The target is a MarR-family DNA-binding transcriptional regulator from Alphaproteobacteria.

Target sequence: MIIENKRYALHDSIGYQATLTSRAFERRLEEGLRKLGLSRLGWCVLLAIGEEKRESPSEIASFIGVDRTATSRALKVMEANGLLTRAESHEDARRTDVALTPSGANLLTRAIAVARENSAHFNGKLRDDEKTKLSELLGKLRAGEDDSLLTNF

Starting nanobody, numbered sequentially along the chain: QVQLQESGGGLVQAGDSLRLSCAASGRTSDIDTMGWFRQAPGKEREFVAGINLEKGRTHYADFVKGRFTISRDNVKNTVYLQMNSLKPEDTAVYYCAASEEEYINIEEEFYDYWGQGTQVTVSS

The two are predicted to dock like this:
Amino acid sequence: MIIENKRYALHDSIGYQATLTSRAFERRLEEGLRKLGLSRLGWCVLLAIGEEKRESPSEIASFIGVDRTATSRALKVMEANGLLTRAESHEDARRTDVALTPSGANLLTRAIAVARENSAHFNGKLRDDEKTKLSELLGKLRAGEDDSLLTNF
Amino acid sequence: QVQLQESGGGLVQAGDSLRLSCAASGRTSDIDTMGWFRQAPGKEREFVAGINLEKGRTHYADFVKGRFTISRDNVKNTVYLQMNSLKPEDTAVYYCAASEEEYINIEEEFYDYWGQGTQVTVSS
């Protein structure tokens, strides 16, 4: 049992473990969003408009971290579904303002409830002190890194 | 529980028109949206048009907007795709799809029921 090869064990790395954990969170979230008829990109658009108050397609695309073409496509289908409106800006005719309709705001509220339930599912695996410590440690790992990674896509 | 049957495909010349039909049967009260996808040889299946059956809201992919019109006949549980000014690039198998969700989605994973497809071939 005797000769051991030293090799890089990818599955033991903190980075790989964080990736696996993120995938588990996201997969379960996506299943919940699908029951609302909402894609992951649609969820990000609702958040950008309703929670982060981004008013233009450019601001929404920047917040989400997705190219402008994909963002424009999502905005068009969501407008067709009655979830948002797009209108010429009162202050600048060259700018398009995006706003949620009452239906879009309702869907955002329901989607937030799905996201909160998903978070509660995983957080329930940890004691409060463990959650606090984990959050602290994840913050230490990101310290000094590019903040553009904070987008939710 | 829901069955979809396409018809109306065929061989036409560039510039011609075709009308595709998709008849839904079974538990049709379970579906809220219907749409069309297409798959050209060697390409991934892509969204063409969708319609909300109750409200009549429609959405079209950018590449076909203006040439194609989706419509519904709720009495016959049938959705149509009127295809005008056909181009050789429109050659594909056209699939009818239906969803139990009220929102039109452009991603095929949101569609619960699929037809077998109908071939549309546009010669130059």
């Amino acid at each position: 049992m005797i000769i051991e090869n030293k090799r890089y064990a990818l599955h033991d790395s903190i980075g790989y473990q964080a990736t696996l954990t993120s995938r588990a969170f996201e997969r379960r979230l996506e299943e919940g969003l699908r029951k609302l008829g909402l894609s992951r990109l649609g969820w990000c658009v609702l958040l950008a408009i309703g929670e982060e108050k981004r008013e233009s397609p450019s601001e929404i695309a920047s917040f989400i971290g997705v190219d402008r073409t994909a963002t424009s496509r999502a905005l068009k289908v969501m407008e067709a579904n009655g979830l948002l409106t797009r209108a010429e800006s009162h202050e600048d005719a060259r700018r398009t303002d995006v706003a949620l309709t009452p239906s879009g705001a309702n869907l955002l509220t329901r989607a937030i409830a799905v996201a909160r339930e998903n978070s509660a599912h995983f957080n329930g695996k940890l004691r409060d002190d463990e959650k606090t410590k984990l959050s602290e440690l994840l913050g230490k790992l990101r310290a000094g890194e590019d903040d553009s990674l904070l987008t939710n896509f | 529980q829901v069955q979809l049957q396409e018809s109306g495909g065929g061989l036409v010349q560039a510039g011609d028109s075709l009308r595709l039909s998709c008849a839904a049967s079974g538990r049709t009260s379970d579906i809220d949206t219907m749409g069309w996808f297409r798959q050209a040889p060697g390409k991934e299946r892509e969204f063409v048009a969708g319609i909300n059956l109750e409200k009549g809201r429609t959405h079209y992919a950018d590449f076909v907007k203006g040439r194609f019109t989706i419509s519904r006949d709720n009495v016959k549980n049938t959705v149509y795709l009127q295809m005008n000014s056909l181009k050789p690039e429109d050659t594909a198998v056209y699939y009818c799809a239906a969803s139990e969700e009220e929102y039109i989605n452009i991603e095929e994973e949101f569609y619960d029921y699929w037809g077998q497809g109908t071939q549309v071939t546009v010669s130059s």

The structures and binding effects described here may be plausible, but all are computed and none has been measured.

Step 1 makes two substitutions in the nanobody's CDR3 loop, Y103I and E109Y. Tyr103 rests against the target's Asn81, Leu83 and Leu107, while Glu109 only grazes its Arg34. Predicted affinity falls sharply. The model cannot place the variant reliably, so there are no new contacts to read, though isoleucine may be too short to cover the ring's patch. The starting design remains the running best.

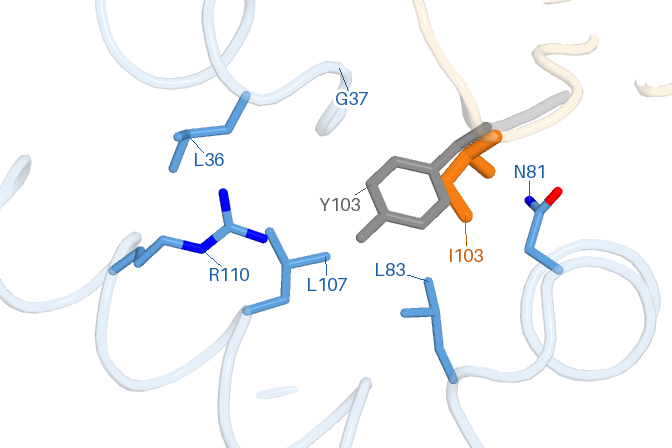
Y103I laid onto the earlier pose, with the old side chain gray, the new one orange, and target residues, including Asn81, Leu83 and Leu107, blue. These views use one predicted model apiece and draw its polar contacts as dashes; the text follows the consensus of the predictions, so the two can differ.

Step 2 pairs R57Y in CDR2 with N105D in CDR3. Arg57 lies against the target's Asn81, and Asn105 hydrogen-bonds to the backbone of its Gly37. This variant is far less likely to bind, by the model, and has no dependable pose. Aspartate lacks asparagine's hydrogen-bond donor and tyrosine is stiffer than arginine, so either could be responsible.

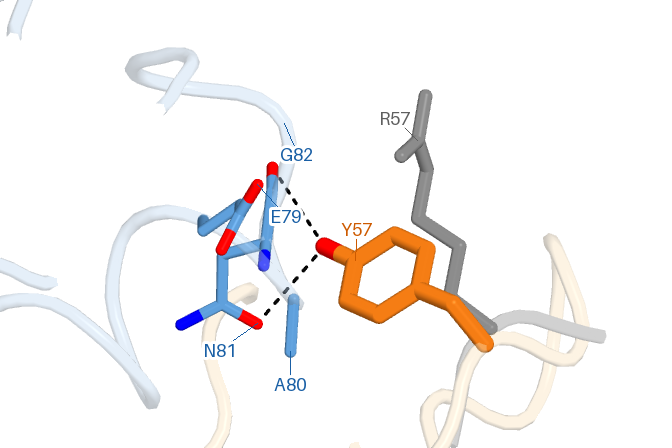
R57Y beside the target's Ala80, Asn81 and Gly82.

In step 3, R57H shortens the side chain touching the target's Asn81, and F110Y adds a hydroxyl to a CDR3 ring that sits on target residues Arg34, Gly37, Leu38 and Ser39. Together they are predicted to impair binding severely. No trustworthy arrangement emerges to show which matters more.

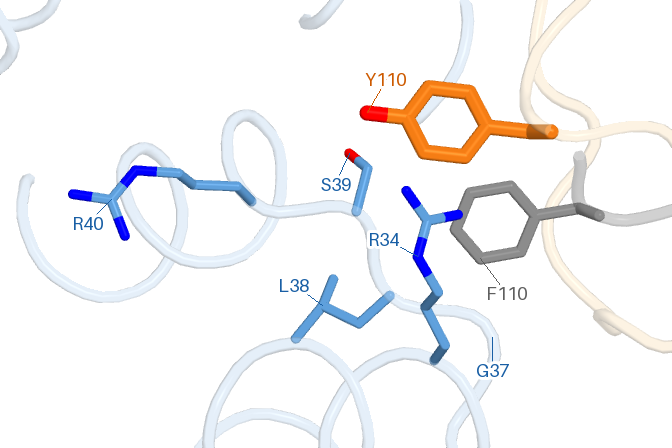
F110Y with the target's Arg34, Gly37, Leu38 and Ser39.

Step 4 tries R57W and Y103D, changing two residues that both contact the target's Asn81. The pair is expected to reduce affinity greatly, and the nanobody's placement becomes uncertain. Aspartate would put a charge beside the target's Leu83 and Leu107, a probable penalty, although the bulky tryptophan may contribute too.

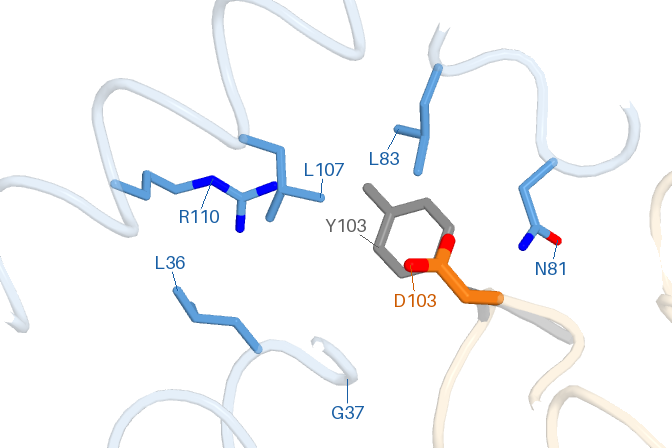
Y103D overlaid on the earlier pose, near the target's Asn81, Leu83 and Leu107.

Step 5 brings in Y103N and F110S, replacing the ring by the target's Leu83 and Leu107 and the ring over its stretch from Arg34 to Ser39. The change is predicted to destabilize the complex badly, leaving no credible pose. Small polar side chains presumably cannot supply the nonpolar surface that these aromatics bury.

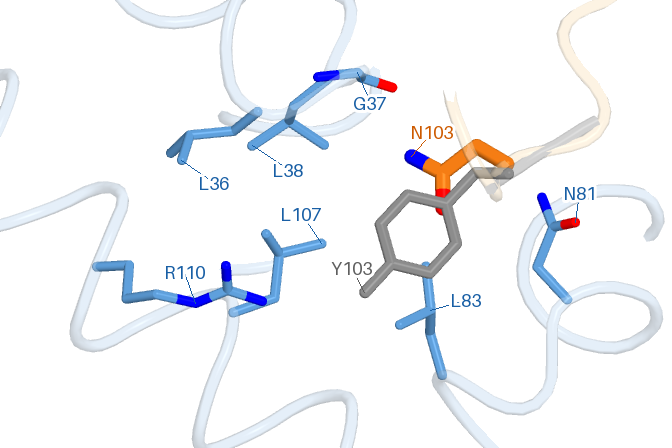
Y103N set onto the earlier pose among the target's Gly37, Asn81, Leu83 and Leu107.

Step 6 combines R57F with Y103D, again on either side of the shared contact with the target's Asn81. Predicted affinity falls steeply, and the docking is unresolved. The aspartate is common to this step and step 4, which makes it a suspect, but both also put a ring at binder position 57.

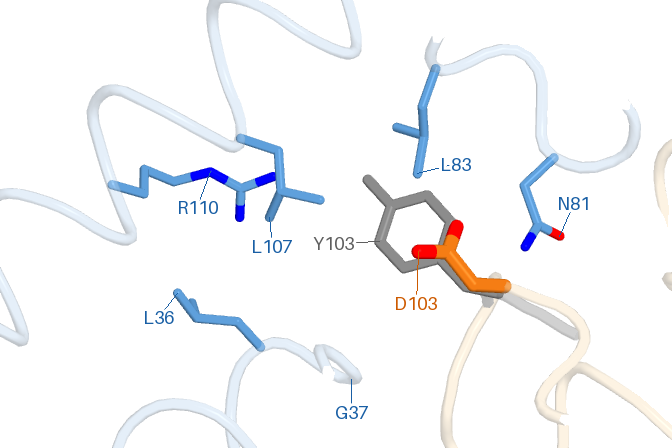
Y103D on the earlier pose, with target residues Asn81, Leu83, Leu107 and Arg110.

Step 7 applies I104Q and F110Y. Ile104 hydrogen-bonds through its backbone to the target's Asn81, and Phe110 covers the target surface around Gly37. By the model, the result is much less likely to bind, with no settled position on the target. Glutamine could make the same backbone bond, so the cause may be loop shape or the added hydroxyl. The starting design is still the running best.

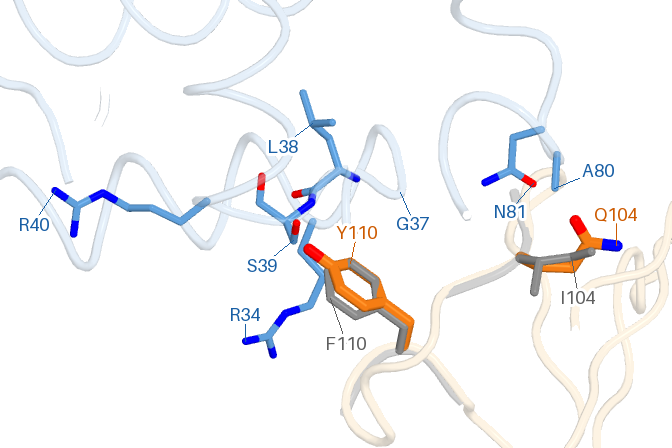
F110Y and I104Q placed on the earlier pose, with the target's Arg34, Gly37, Ser39 and Asn81.

Step 8 makes R57M and H59L in CDR2, where Arg57 meets the target's Asn81 and His59 leans on its Lys76, Val77 and Ala80. Predicted affinity rises, and both substitutions carry forward into the new running best. Met57 and Leu59 keep the same partners. Elsewhere, the binder's Tyr60 gains a backbone hydrogen bond to the target's Lys76, while Asn105 loses its bond to Gly37. Leucine plausibly suits the nonpolar face of this helix, and methionine removes a positive charge from the vicinity of Lys76, but their contributions cannot be separated.

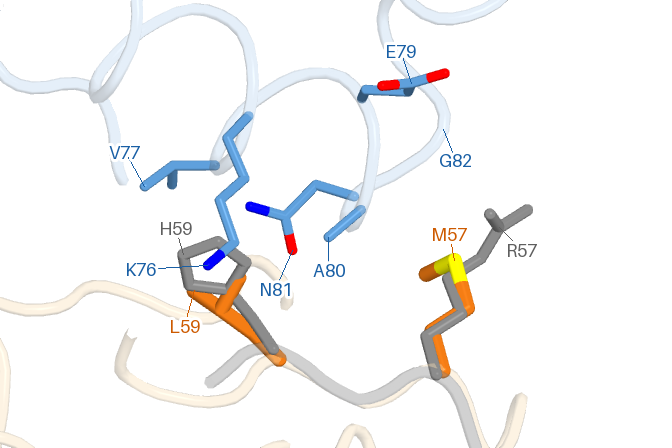
H59L and R57M along the target's Lys76, Val77, Ala80 and Asn81.

Step 9 tests L59W with D112N. Leu59 sits on the target's Lys76, Val77 and Ala80, whereas Asp112 in CDR3 has no consistent target contact. A large drop in affinity is predicted, and the model finds no convincing pose. Tryptophan may be too big for this spot on the helix, though losing the aspartate's charge could also matter.

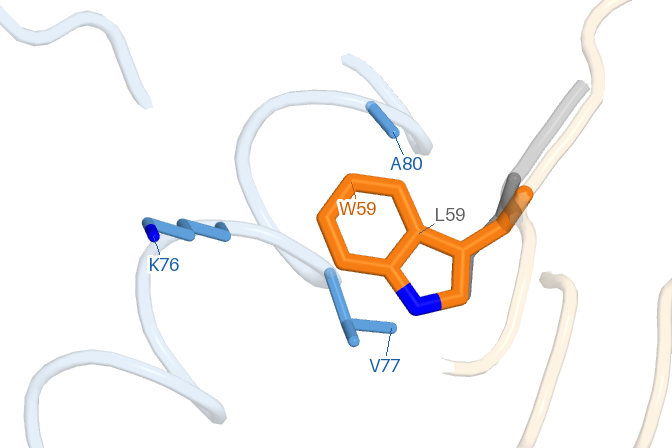
L59W next to the target's Lys76, Val77 and Ala80.

Step 10 introduces L59N and Y103A. Leu59 occupies that same helix patch, and in the running best Tyr103 touches the target's Gly37 as well as Asn81, Leu83 and Leu107. These substitutions are expected to reduce affinity drastically. There is no reliable complex to inspect, but both remove nonpolar surface from contact sites, which is the likely cost.

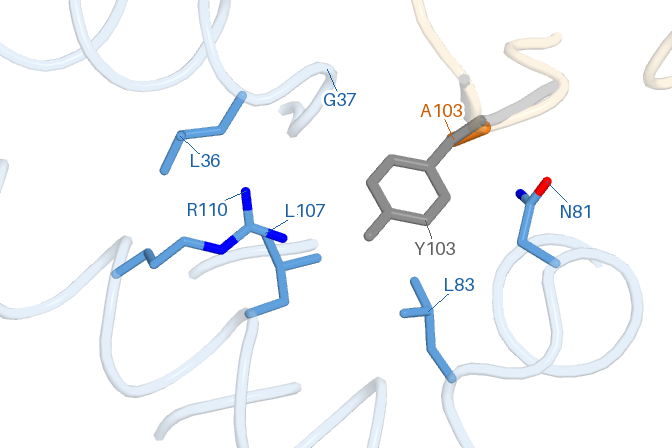
Y103A superimposed on the earlier pose, facing the target's Gly37, Asn81, Leu83 and Leu107.

In step 11, M57I alters the contact with the target's Asn81, and F110Y alters the ring on its Arg34, Gly37, Leu38 and Ser39. The variant is predicted to impair binding, so it is set aside. Ile57 only brushes Ala80 and Asn81, and Tyr110 keeps Arg34 and Ser39 but lets go of Gly37 and Leu38. The binder's Leu59 also loses Lys76 and its Tyr103 loses Gly37, while Glu101 picks up the target's Lys35. Isoleucine seems to lack methionine's reach, and the hydroxyl may keep the ring from settling close to the target's backbone.

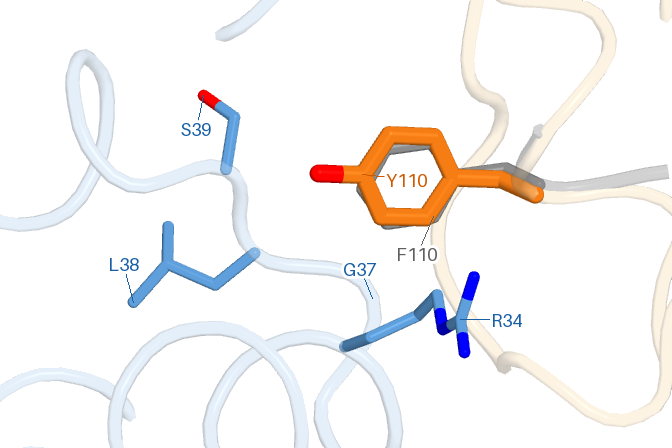
F110Y against the target's Arg34, Gly37, Leu38 and Ser39.

Step 12 changes neighbors with Y103T and I104V. Tyr103 spans the target's Gly37, Asn81, Leu83 and Leu107, and Ile104 makes its backbone bond to Asn81. The model rates this variant far less likely to bind and cannot position it with confidence. Valine is a conservative replacement, so the missing ring is the more probable cause.

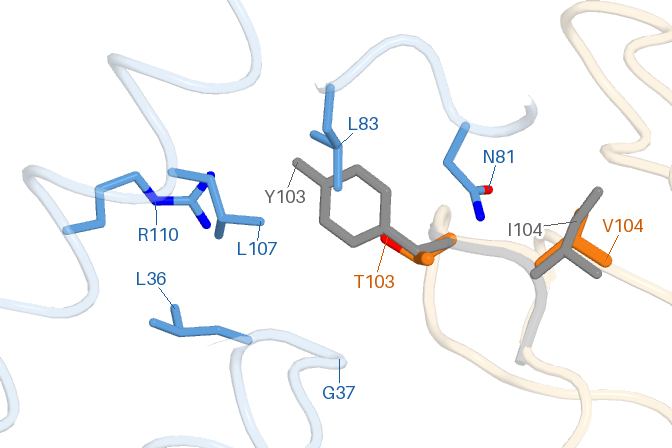
Y103T and I104V near the target's Asn81, Leu83 and Leu107.

Step 13 uses I104L and F110I, at the backbone bond to the target's Asn81 and the ring contact around its Gly37. Predicted affinity falls. Leu104 preserves the bond, but Ile110 makes no lasting contact, and the binder's Glu101 no longer rests on Gly37. Being hydrophobic appears insufficient at position 110, where a flat ring probably reaches surface that a short, branched chain cannot.

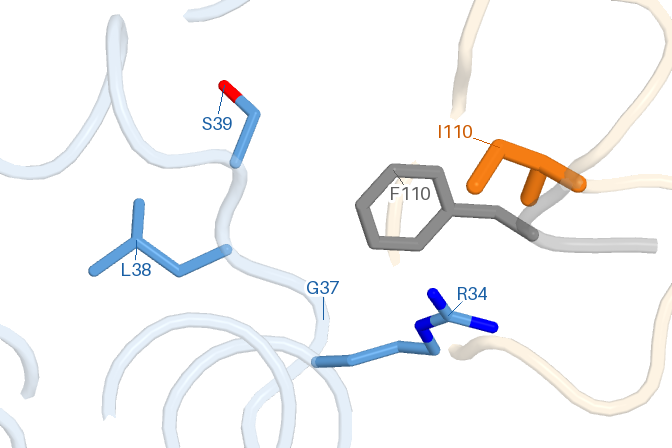
F110I opposite the target's Arg34, Gly37, Leu38 and Ser39.

Step 14 joins Y103G to I104L, removing the side chain that lies on the target's Leu83 and Leu107 and changing the residue bonded to its Asn81. This is predicted to destabilize the complex greatly, and no clear pose survives. Leu104 kept its bond in step 13, which points toward the glycine, as it both vacates the patch and could loosen the loop.

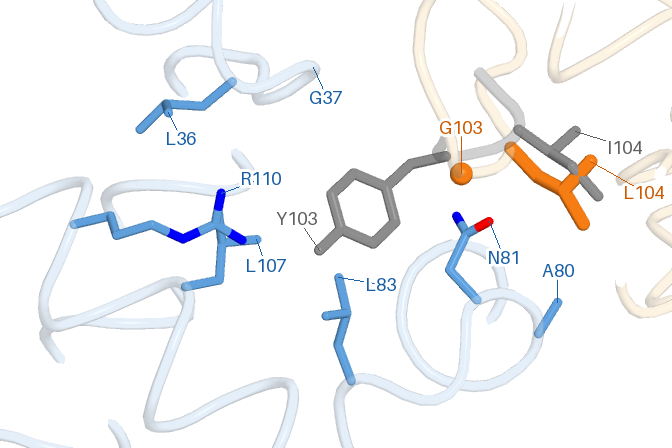
Y103G and I104L mapped onto the earlier pose, with the target's Ala80, Asn81, Leu83 and Leu107.

Step 15 makes E101L and E109Y in CDR3. Glu101 touches the target's Gly37 and hydrogen-bonds to its backbone, and Glu109 has only a glancing contact with its Arg34. The pair is expected to enhance affinity, and the running best now takes on both. Leu101 gives up the hydrogen bond but lies against Lys35 and Gly37, while Tyr109 rests on Arg34 and adds a backbone hydrogen bond to it. Lysine and arginine have long carbon stems, and covering them may be worth more here than offering opposite charges. E109Y also appeared in step 1, which suggests that Y103I was the trouble there.

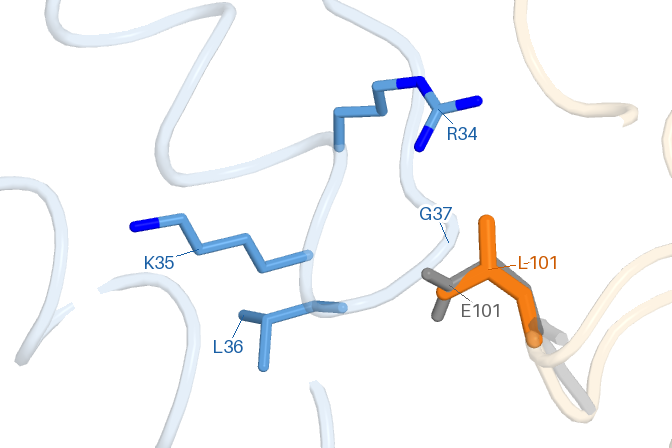
E101L by the target's Arg34, Lys35, Leu36 and Gly37.

Step 16 tries L101G and Y109E, replacing the leucine on the target's Lys35 and Gly37 and the tyrosine on its Arg34. By the model, binding becomes less likely. Gly101 has no stable contact, and Glu109 touches Arg34 without the backbone bond. A salt bridge that the running best makes from its Asp112 to Arg34 also disappears. Lost coverage is a likely reason, and the target's nearby Glu30 and Glu31 may disfavor another acid.

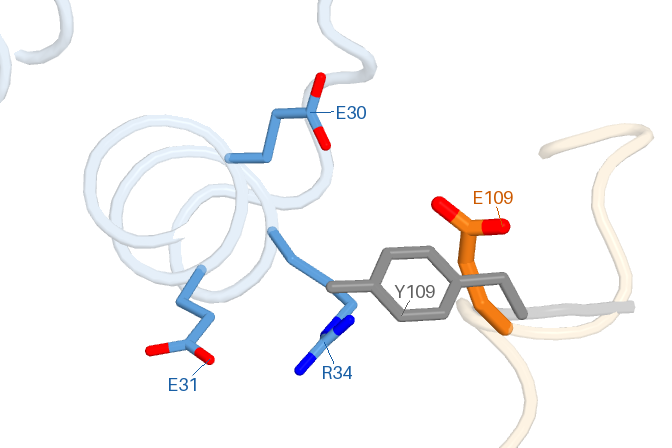
Y109E near the target's Glu30, Glu31 and Arg34.

Step 17 combines L101M with I104F. Leu101 contacts the target's Lys35 and Gly37, and Ile104 holds the backbone bond to its Asn81. The substitutions are expected to reduce affinity and are not kept. Met101 trades Lys35 for Arg34 while staying on Gly37, and Phe104 retains the bond and adds contact with Ala80 and Asn81. These contacts do not explain the decline.

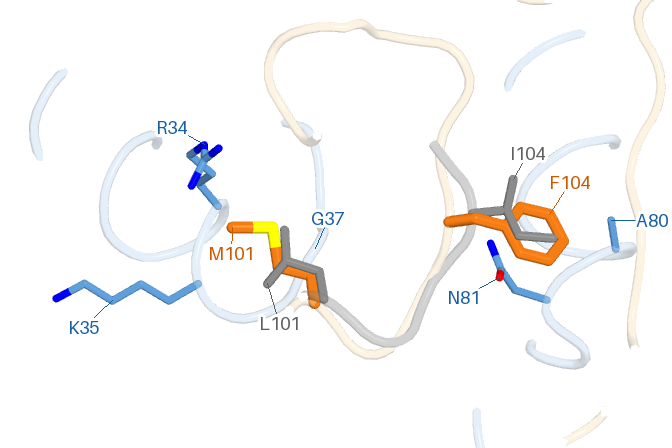
L101M and I104F with the target's Arg34, Lys35, Gly37, Ala80 and Asn81.

The best design overall comes from step 15 and carries R57M, H59L, E101L and E109Y. Its predicted affinity is far above that of the start, although confidence in the modelled interface is only moderate.

Final sequence: QVQLQESGGGLVQAGDSLRLSCAASGRTSDIDTMGWFRQAPGKEREFVAGINLEKGMTLYADFVKGRFTISRDNVKNTVYLQMNSLKPEDTAVYYCAASELEYINIEEYFYDYWGQGTQVTVSS

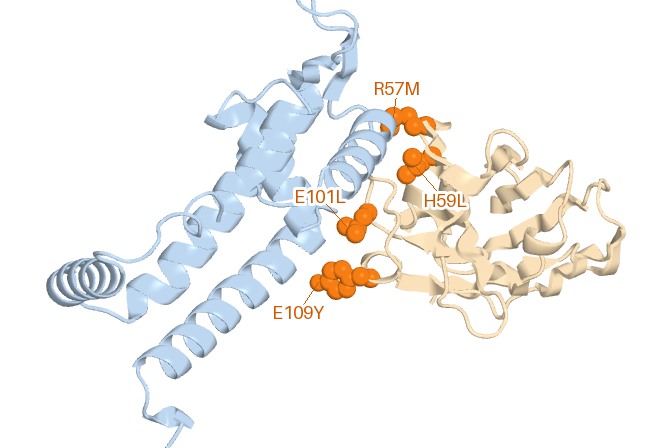
The whole final complex, with the target pale blue, the binder pale orange and the side chains that differ from the start as orange spheres.

The predictions favor a binder with two aromatic anchors in CDR3. Tyr103 covers the target's Gly37, Asn81, Leu83 and Leu107 and, in the final design, hydrogen-bonds to its Arg110. Phe110 lies across the target's Arg34, Gly37, Leu38 and Ser39. Beside them, the model prefers leucine at binder position 101 together with tyrosine at 109, covering the target's Lys35 and Arg34, with Asp112 supplying a salt bridge to Arg34.

Along the target helix from Arg73 to Asn81, the predictions favor moderately sized nonpolar side chains: Met57 on Asn81, Leu59 on Lys76, Val77 and Ala80, and the unchanged Ile106 on Arg73 and Val77. Backbone bonds from the binder's Ile104 to Asn81 and Tyr60 to Lys76, plus a salt bridge from its Asp62 to Lys76, complete the interface.

The predictions argue against smaller or charged replacements for the binder's Tyr103, tyrosine, isoleucine or serine at 110, rings at 57, and tryptophan or asparagine at 59. Each was tried alongside another substitution, so these warnings are inferences, firmest at positions 103 and 110, where every replacement came with weaker predicted binding.